Substitutions in a minibinder against primosomal replication protein N

The target was primosomal replication protein N from Pasteurellaceae.

Target sequence: MKNLTALIEQLQAKVQQLTLQFAAFSDKKIYAKFDRTLFSEDFESGQFYFDQIQHTLAQIAGLKETEIPQIQFFSEKLLAQCTALSDAINQNNGRKTAPTPKIPSQREKIKHELNQLPPRERLVRYYEALQALNEKINELEDKRDTAHNEQQKAGYQHQIDITLPRRKRCLEAIEVLEEYLSFKEN

Starting binder: SYSAAEITLMIKYMILYMLGASKREIERLKREMRRVLRRDFPDASEEEREEKLKEYLKDALSGQ

Structure prediction before any mutation:
């Protein structure tokens, strides 16, 4: 174990730096559900969650250097709290367009092949994709709404959340292509 | 200044360092950092991203 007191002070400073990144959310409700092992309540203010993170830091600071299992437990909790809150704030603050992952090349191949089609045929394909995405989202919402426990609901909600950006991109592609065809044909 | 994702990775490094994590665990974290750097700074060169990774580790332990 390194010098615990000095390391805790450094950790406290870095956690404060993190919460300063989210200062605008201090008095705003965070619309997220959390594991109860991490936070005691859902749908509370950012300040409520900052306070619980600081409480976990205080628990670490109150431990002796010989209490290694307890130090490990609360340190892992602290990290999970910081990660979960950061993820929740990013989801609630609206999505930024993330870089496309390099691993799923299959989607890139399909997009390339679609771009080689004539514009009107491409538009038909986009409408078909939009219909399929709408049907998928409706089905997932029905499953979420009828699920019997929070873990199942969260699973379906996650699938909805990853599908919505795909629908948005499809709608944007349709809008661009319709605008192009309107200009070119008129 | 650092994004929340960058600060969270530095916090993870600080916790692993505090707990005396193995070299294997530290290298696993560095791979995670590199993945996030490629995601968040895709236009940077690999050399530039490696310099930023070194900066994270230095800042995490500098005690500022």
């Amino acid at each position: 174990m390194k010098n615990l007191t000095a390391l805790i002070e450094q950790l406290q400073a870095k956690v404060q730096q993190l919460t300063l990144q989210f200062a605008a959310f201090s008095d705003k409700k965070i619309y997220a559900k959390f594991d109860r092992t991490l936070f005691s309540e859902d749908f509370e203010s950012g300040q409520f969650y900052f306070d619980q993170i600081q409480h976990t830091l205080a628990q670490i600071a109150g431990l002796k250097e010989t209490e290694i299992p307890q130090i490990q437990f609360f340190s892992e909790k602290l990290l999970a709290q910081c990660t979960a809150l950061s993820d929740a704030i990013n989801q609630n603050n609206g999505r930024k367009t993330a870089p496309t992952p390099k691993i799923p090349s299959q989607r890139e191949k399909i997009k390339h092949e679609l771009n080689q089609l004539p514009p009107r045929e491409r538009l038909v394909r986009y409408y078909e994709a939009l219909q399929a995405l709408n049907e998928k989202i409706n089905e997932l919402e029905d499953k979420r709404d009828t699920a019997h426990n929070e873990q199942q609901k969260a699973g379906y909600q996650h699938q909805i959340d990853i599908t919505l950006p795909r629908r948005k991109r499809c709608l944007e592609a349709i809008e661009v292509l319709e605008e192009y065809l309107s200009f070119k044909e008129n | 200044s650092y994004s929340a994702a960058e600060i969270t990775l530095m916090i993870k490094y600080m916790i692993l360092y505090m707990l005396g994590a193995s070299k294997r665990e530290i290298e696993r974290l560095k791979r995670e950092m590199r993945r996030v750097l490629r995601r968040d700074f895709p236009d940077a060169s690999e050399e530039e991203r490696e310099e930023k990774l070194k900066e994270y580790l230095k800042d995490a332990l500098s005690g500022q």

None of these binders was made or assayed, and all structures and outcomes are predictions.

The starting binder served as the template, the best design so far. In the first round, p.Ile11Leu/p.Lys12Met/p.Asp59Gly was predicted to be severely damaging. Binder Ile11 had rested against target Lys14, Val15 and Leu18, but the pose shifted and the leucine met target Leu11, Ser75 and Leu78 instead. Position 12 moved from target Leu79 to Gln10, Leu11 and Lys14. The first helix had apparently lost its seating, though no one substitution could be blamed.

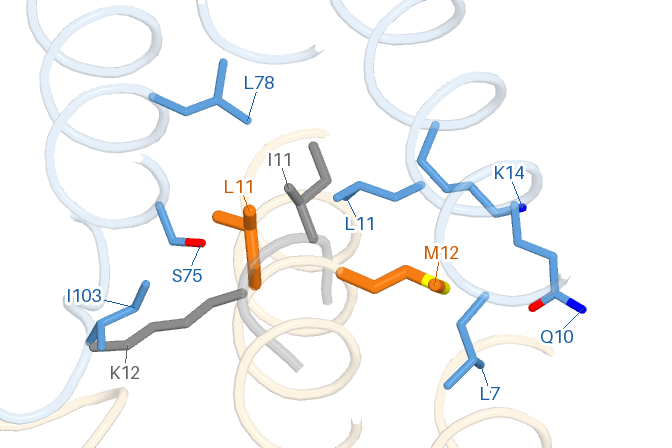
Binder p.Ile11Leu/p.Lys12Met near target Leu11, Lys14, Ser75 and Leu78, with old side chains gray, new ones orange and target residues blue. Only one of the repeated predictions is pictured each time, with dashes for its possible hydrogen bonds; a bond that most other predictions lack is treated as absent in the text.

With p.Tyr2Gly/p.Gln64Ile, computed binding was essentially unchanged, and the template was kept. Glycine preserved the hydrogen bond to target Gln21, which came from the binder's backbone. The new Ile64 reached target Leu7, but gains were accompanied by losses, including the bond from binder Leu61 to target Gln10.

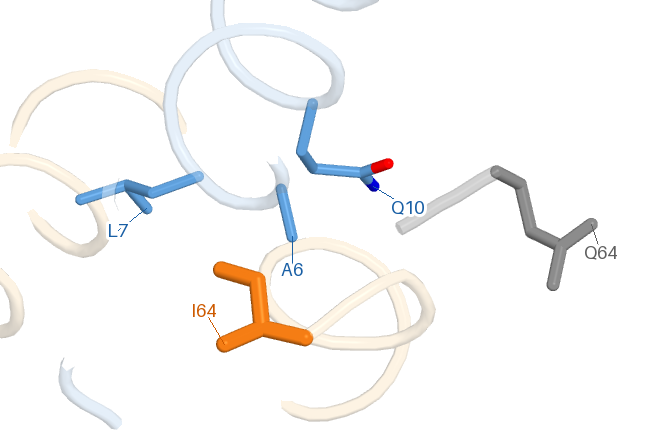
Binder p.Gln64Ile beside target Ala6, Leu7 and Gln10.

The variant p.Ile7Pro/p.Arg39Phe/p.Pro42Leu came out far behind in the prediction, which found no reliable placement for it. Binder Ile7 had lain against target Lys14, Gln17, Leu18 and Gln21, whereas the other two positions had no lasting contact. Proline cannot donate a helical backbone hydrogen bond, making it a plausible but unproven cause.

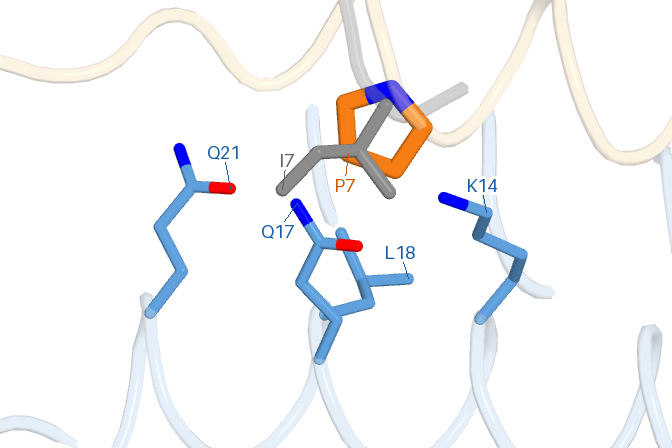
Binder p.Ile7Pro with target Lys14, Gln17, Leu18 and Gln21.

Predicted affinity was lower for p.Ile7Val/p.Ser62Lys. Valine, one carbon shorter than isoleucine, still touched target Lys14 and Leu18 but no longer Gln17 or Gln21. Binder position 62 only grazed target Gln10 before and after. Reduced packing probably mattered, and a new backbone hydrogen bond from binder Ala4 to target Gln21 did not compensate.

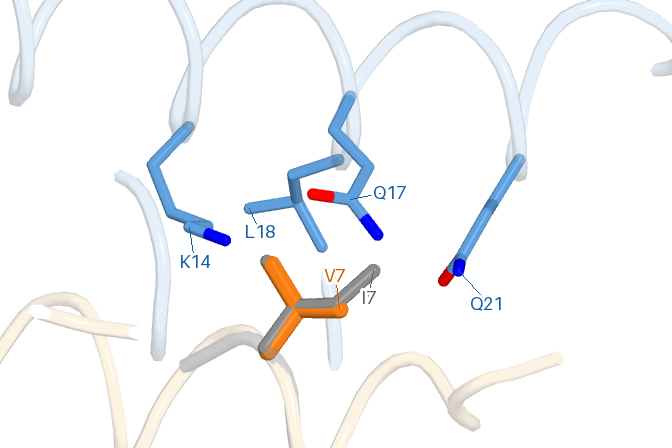
Binder p.Ile7Val with target Lys14, Gln17, Leu18 and Gln21.

The substitution p.Leu19Val was disfavored by the calculation. Near the end of the binder's first helix, leucine had leaned on target Ile71 and Gln72, which valine merely brushed. Binder Tyr17 also lost target Lys2. The shorter side chain seemed unable to span the gap.

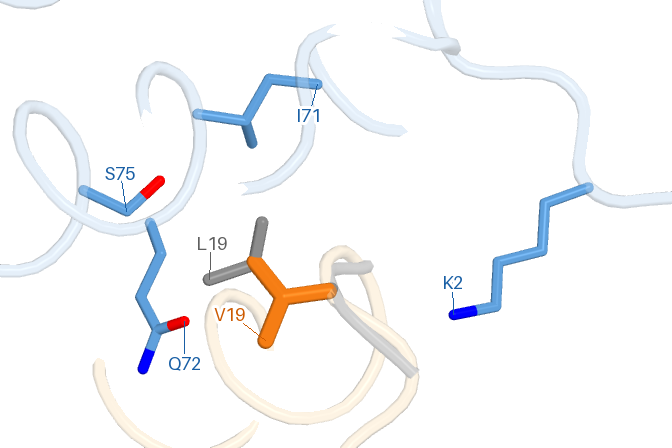
Binder p.Leu19Val near target Ile71, Gln72 and Ser75.

Computed binding went down sharply with p.Met10Tyr. Tyrosine made fuller contact with target Lys14 than methionine had, but binder Ile7 lost that lysine, binder Ile11 lost target Leu18, and the bond from binder Leu61 to target Gln10 disappeared. The rigid ring may have made its contact at its neighbors' expense.

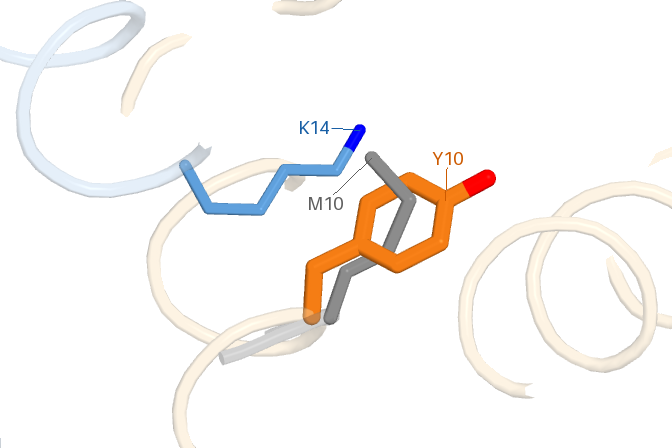
Binder p.Met10Tyr beside target Lys14.

Next, p.Ile7Leu/p.Thr8Glu/p.Met10Gln was predicted to be highly damaging, and no dependable complex emerged. Binder Thr8 had sat at the edge of a patch formed by target Leu18, Leu79, Thr83 and Ser86, where a charge might be hard to bury. The altered branching at position 7 or the added polarity at position 10 could also have contributed.

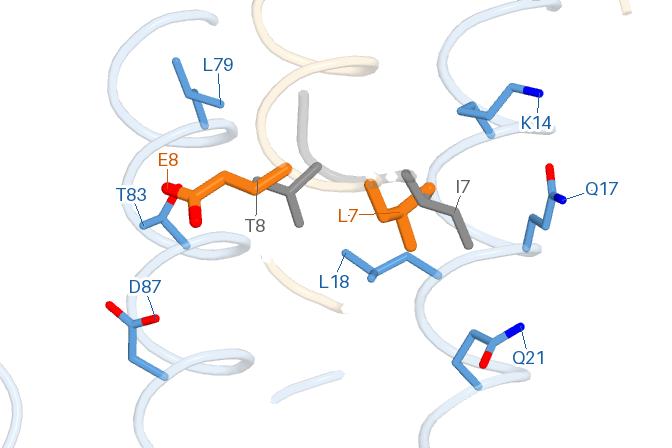
Binder p.Ile7Leu/p.Thr8Glu overlaid on the template's pose, near target Lys14, Leu18, Leu79 and Thr83.

For p.Ile11Asp, predicted affinity was much lower. Aspartate formed a salt bridge with target Lys14 and touched Leu79, but gave up isoleucine's contacts with target Val15 and Leu18. The pose shifted, separating binder Tyr2 from target Gln21 and binder Ala4 from target Phe22. An ion pair apparently could not replace well-fitted hydrocarbon here.

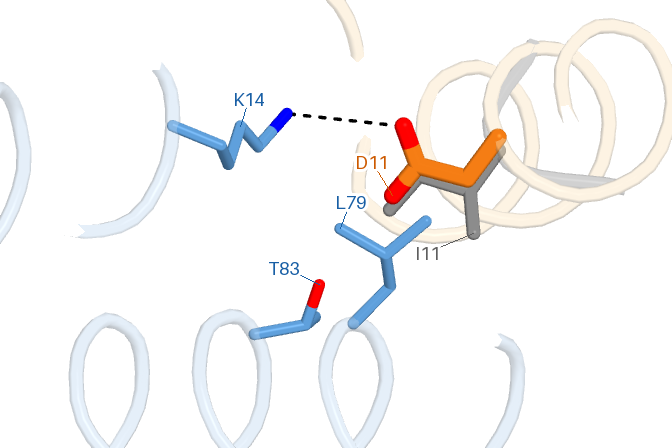
Binder p.Ile11Asp with target Lys14, Leu79 and Thr83.

The substitution p.Arg39Lys was predicted to be tolerated, with no appreciable change, so the template stayed. It conserved a positive charge on the binder's second helix, where neither side chain engaged the target consistently.

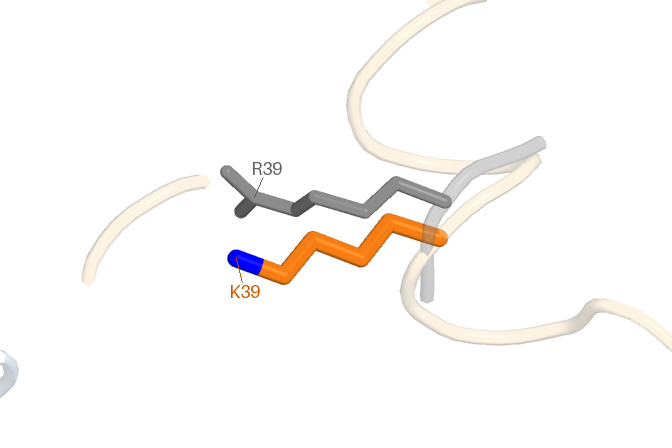
Binder p.Arg39Lys, with no target residue close enough to draw.

The calculation strongly disfavored p.Ile15His/p.Leu19His and could not settle on a binding mode. Binder Ile15 had nestled among target Leu11, Ser75 and Leu79, with binder Leu19 one turn along against target Ile71 and Gln72. Polar rings were probably a poor match for this largely aliphatic surface, although their separate effects were unknown.

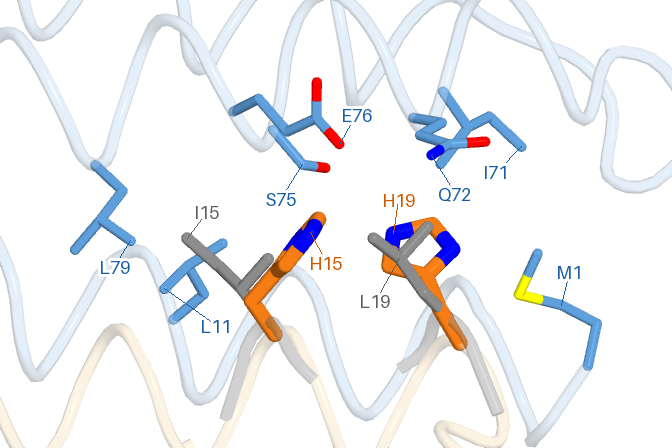
Binder p.Ile15His/p.Leu19His overlaid on the template's pose, near target Leu11, Ile71, Gln72, Ser75 and Leu79.

The variant p.Met14Leu/p.Tyr17Gln/p.Met18Gly came out ahead in the prediction and became the template. At binder position 14, leucine kept methionine's contacts with target Gln10 and Leu11 but not Lys14. Position 17 let go of target Lys2 and Leu7, and position 18 gave up its packing with target Leu4 and Leu7. Binder Ile11 also lost target Val15 and Leu18, while the backbone of binder Asp59 gained a hydrogen bond to target Lys14. These mostly lost contacts did not explain the gain, though less bulk near the target's N terminus may have helped.

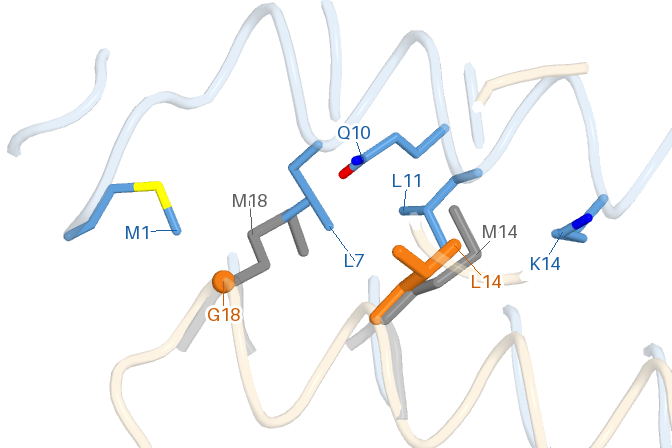
Binder p.Met14Leu/p.Met18Gly near target Met1, Leu7, Gln10, Leu11 and Lys14.

Computed binding went up with p.Thr8Ile/p.Gly18Ala, and both substitutions were carried forward. In the template, binder Thr8 had touched target Cys82, and isoleucine added target Leu18. Alanine rested on target Leu7, which glycine had only skimmed. Extra nonpolar contact and alanine's greater preference for helices could each have helped, despite the loss of binder Asp59's backbone bond to target Lys14.

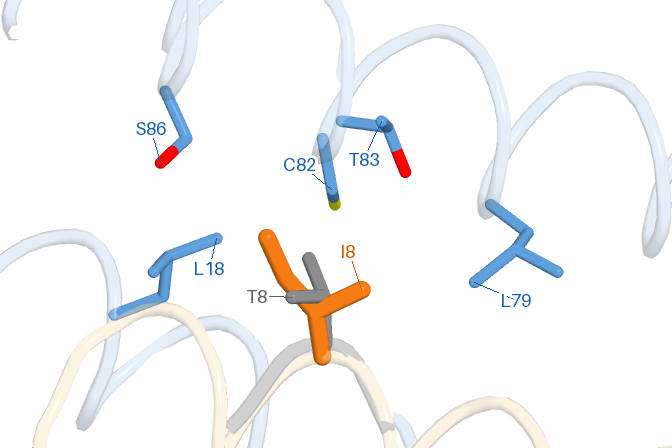
Binder p.Thr8Ile with target Leu18, Leu79, Cys82 and Thr83.

The substitution p.Leu14Gln was predicted to be advantageous and entered the template. Like leucine, glutamine lay against target Gln10 and Leu11, but its amide also formed a hydrogen bond to the backbone of Gln10. Adding a polar bond while retaining the packing was the likely benefit.

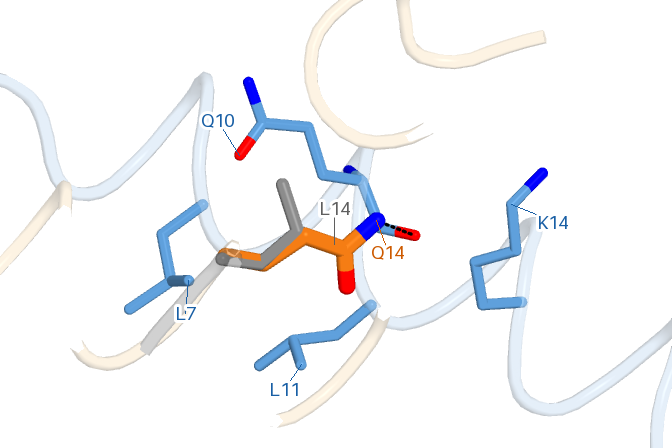
Binder p.Leu14Gln with target Leu7, Gln10, Leu11 and Lys14.

With p.Ile7Arg/p.Asp59Lys, predicted affinity was far lower and the binder's position became uncertain. In the template, target Lys14 had both touched binder Ile7 and formed a salt bridge with binder Asp59. The substitutions replaced both partners with positive charges, which the lysine would be expected to repel.

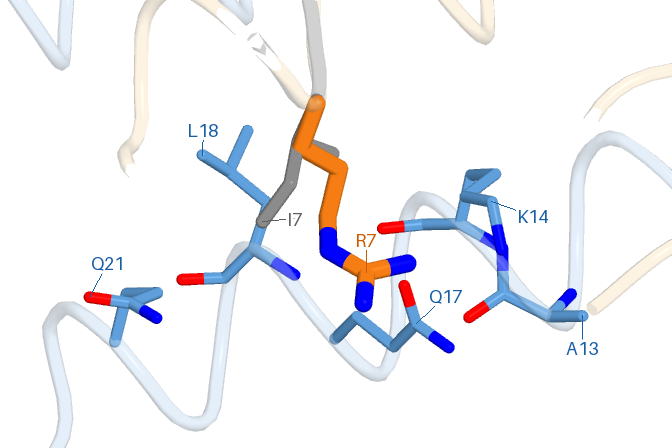
Binder p.Ile7Arg overlaid on the template's pose, near target Lys14, Gln17 and Leu18.

The variant p.Ile7Arg/p.Ile8Met/p.Leu19Phe fell far behind in the prediction, again without a trustworthy complex. It replaced both isoleucines that met target Leu18 and put a large ring where binder Leu19 had touched target Gln72. Arginine at position 7, shared with the previous round, was a suspect but was never tried alone.

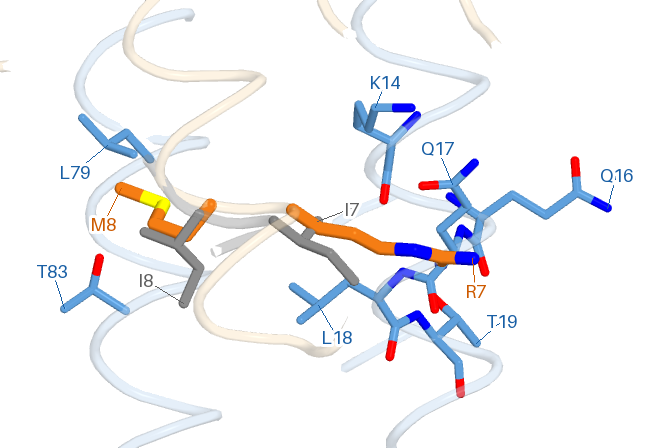
Binder p.Ile7Arg/p.Ile8Met overlaid on the template's pose, near target Lys14, Gln17, Leu18 and Leu79.

The best design was the template established by p.Leu14Gln, which differed from the start by p.Thr8Ile/p.Met14Gln/p.Tyr17Gln/p.Met18Ala. It came out far ahead of the starting binder in the prediction, with a confidently modelled interface.

Final binder: SYSAAEIILMIKYQILQALGASKREIERLKREMRRVLRRDFPDASEEEREEKLKEYLKDALSGQ

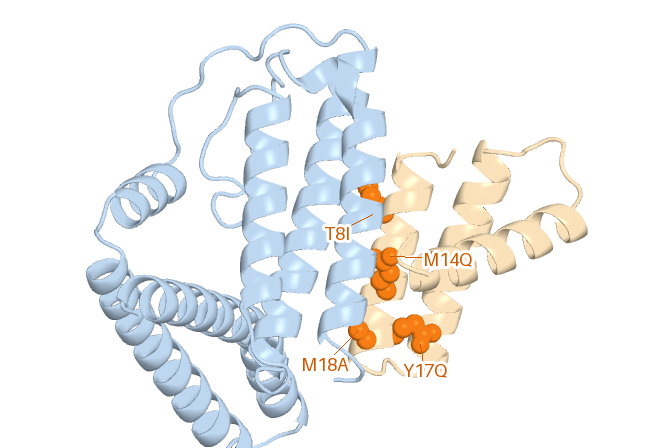
The final complex, with the target pale blue, the binder pale orange and side chains that differ from the start as orange spheres.

The predictions favored a binder whose first helix presented closely fitted aliphatic side chains: isoleucine at positions 7 and 8 against target Leu18, at 11 against target Lys14 and Leu79, and at 15 against target Leu11 and Ser75, with leucine at 19 reaching target Gln72. Glutamine at binder position 14 combined packing with a bond to the backbone of target Gln10. Alanine suited position 18, where it touched target Leu7 and formed a backbone hydrogen bond with target Lys2, and position 17 did not need an aromatic ring. At the margins, binder Asp59 paired with target Lys14, and the backbones of binder Tyr2 and Leu61 bonded to target Gln21 and Gln10, respectively.

The calculations disfavored a charge at binder position 11, an aromatic ring at 10 and a shorter side chain at 19. Every variant that replaced binder Ile7 also fell behind, as did those with glutamate at 8 or histidines at 15 and 19, although these changes were only tried in combination.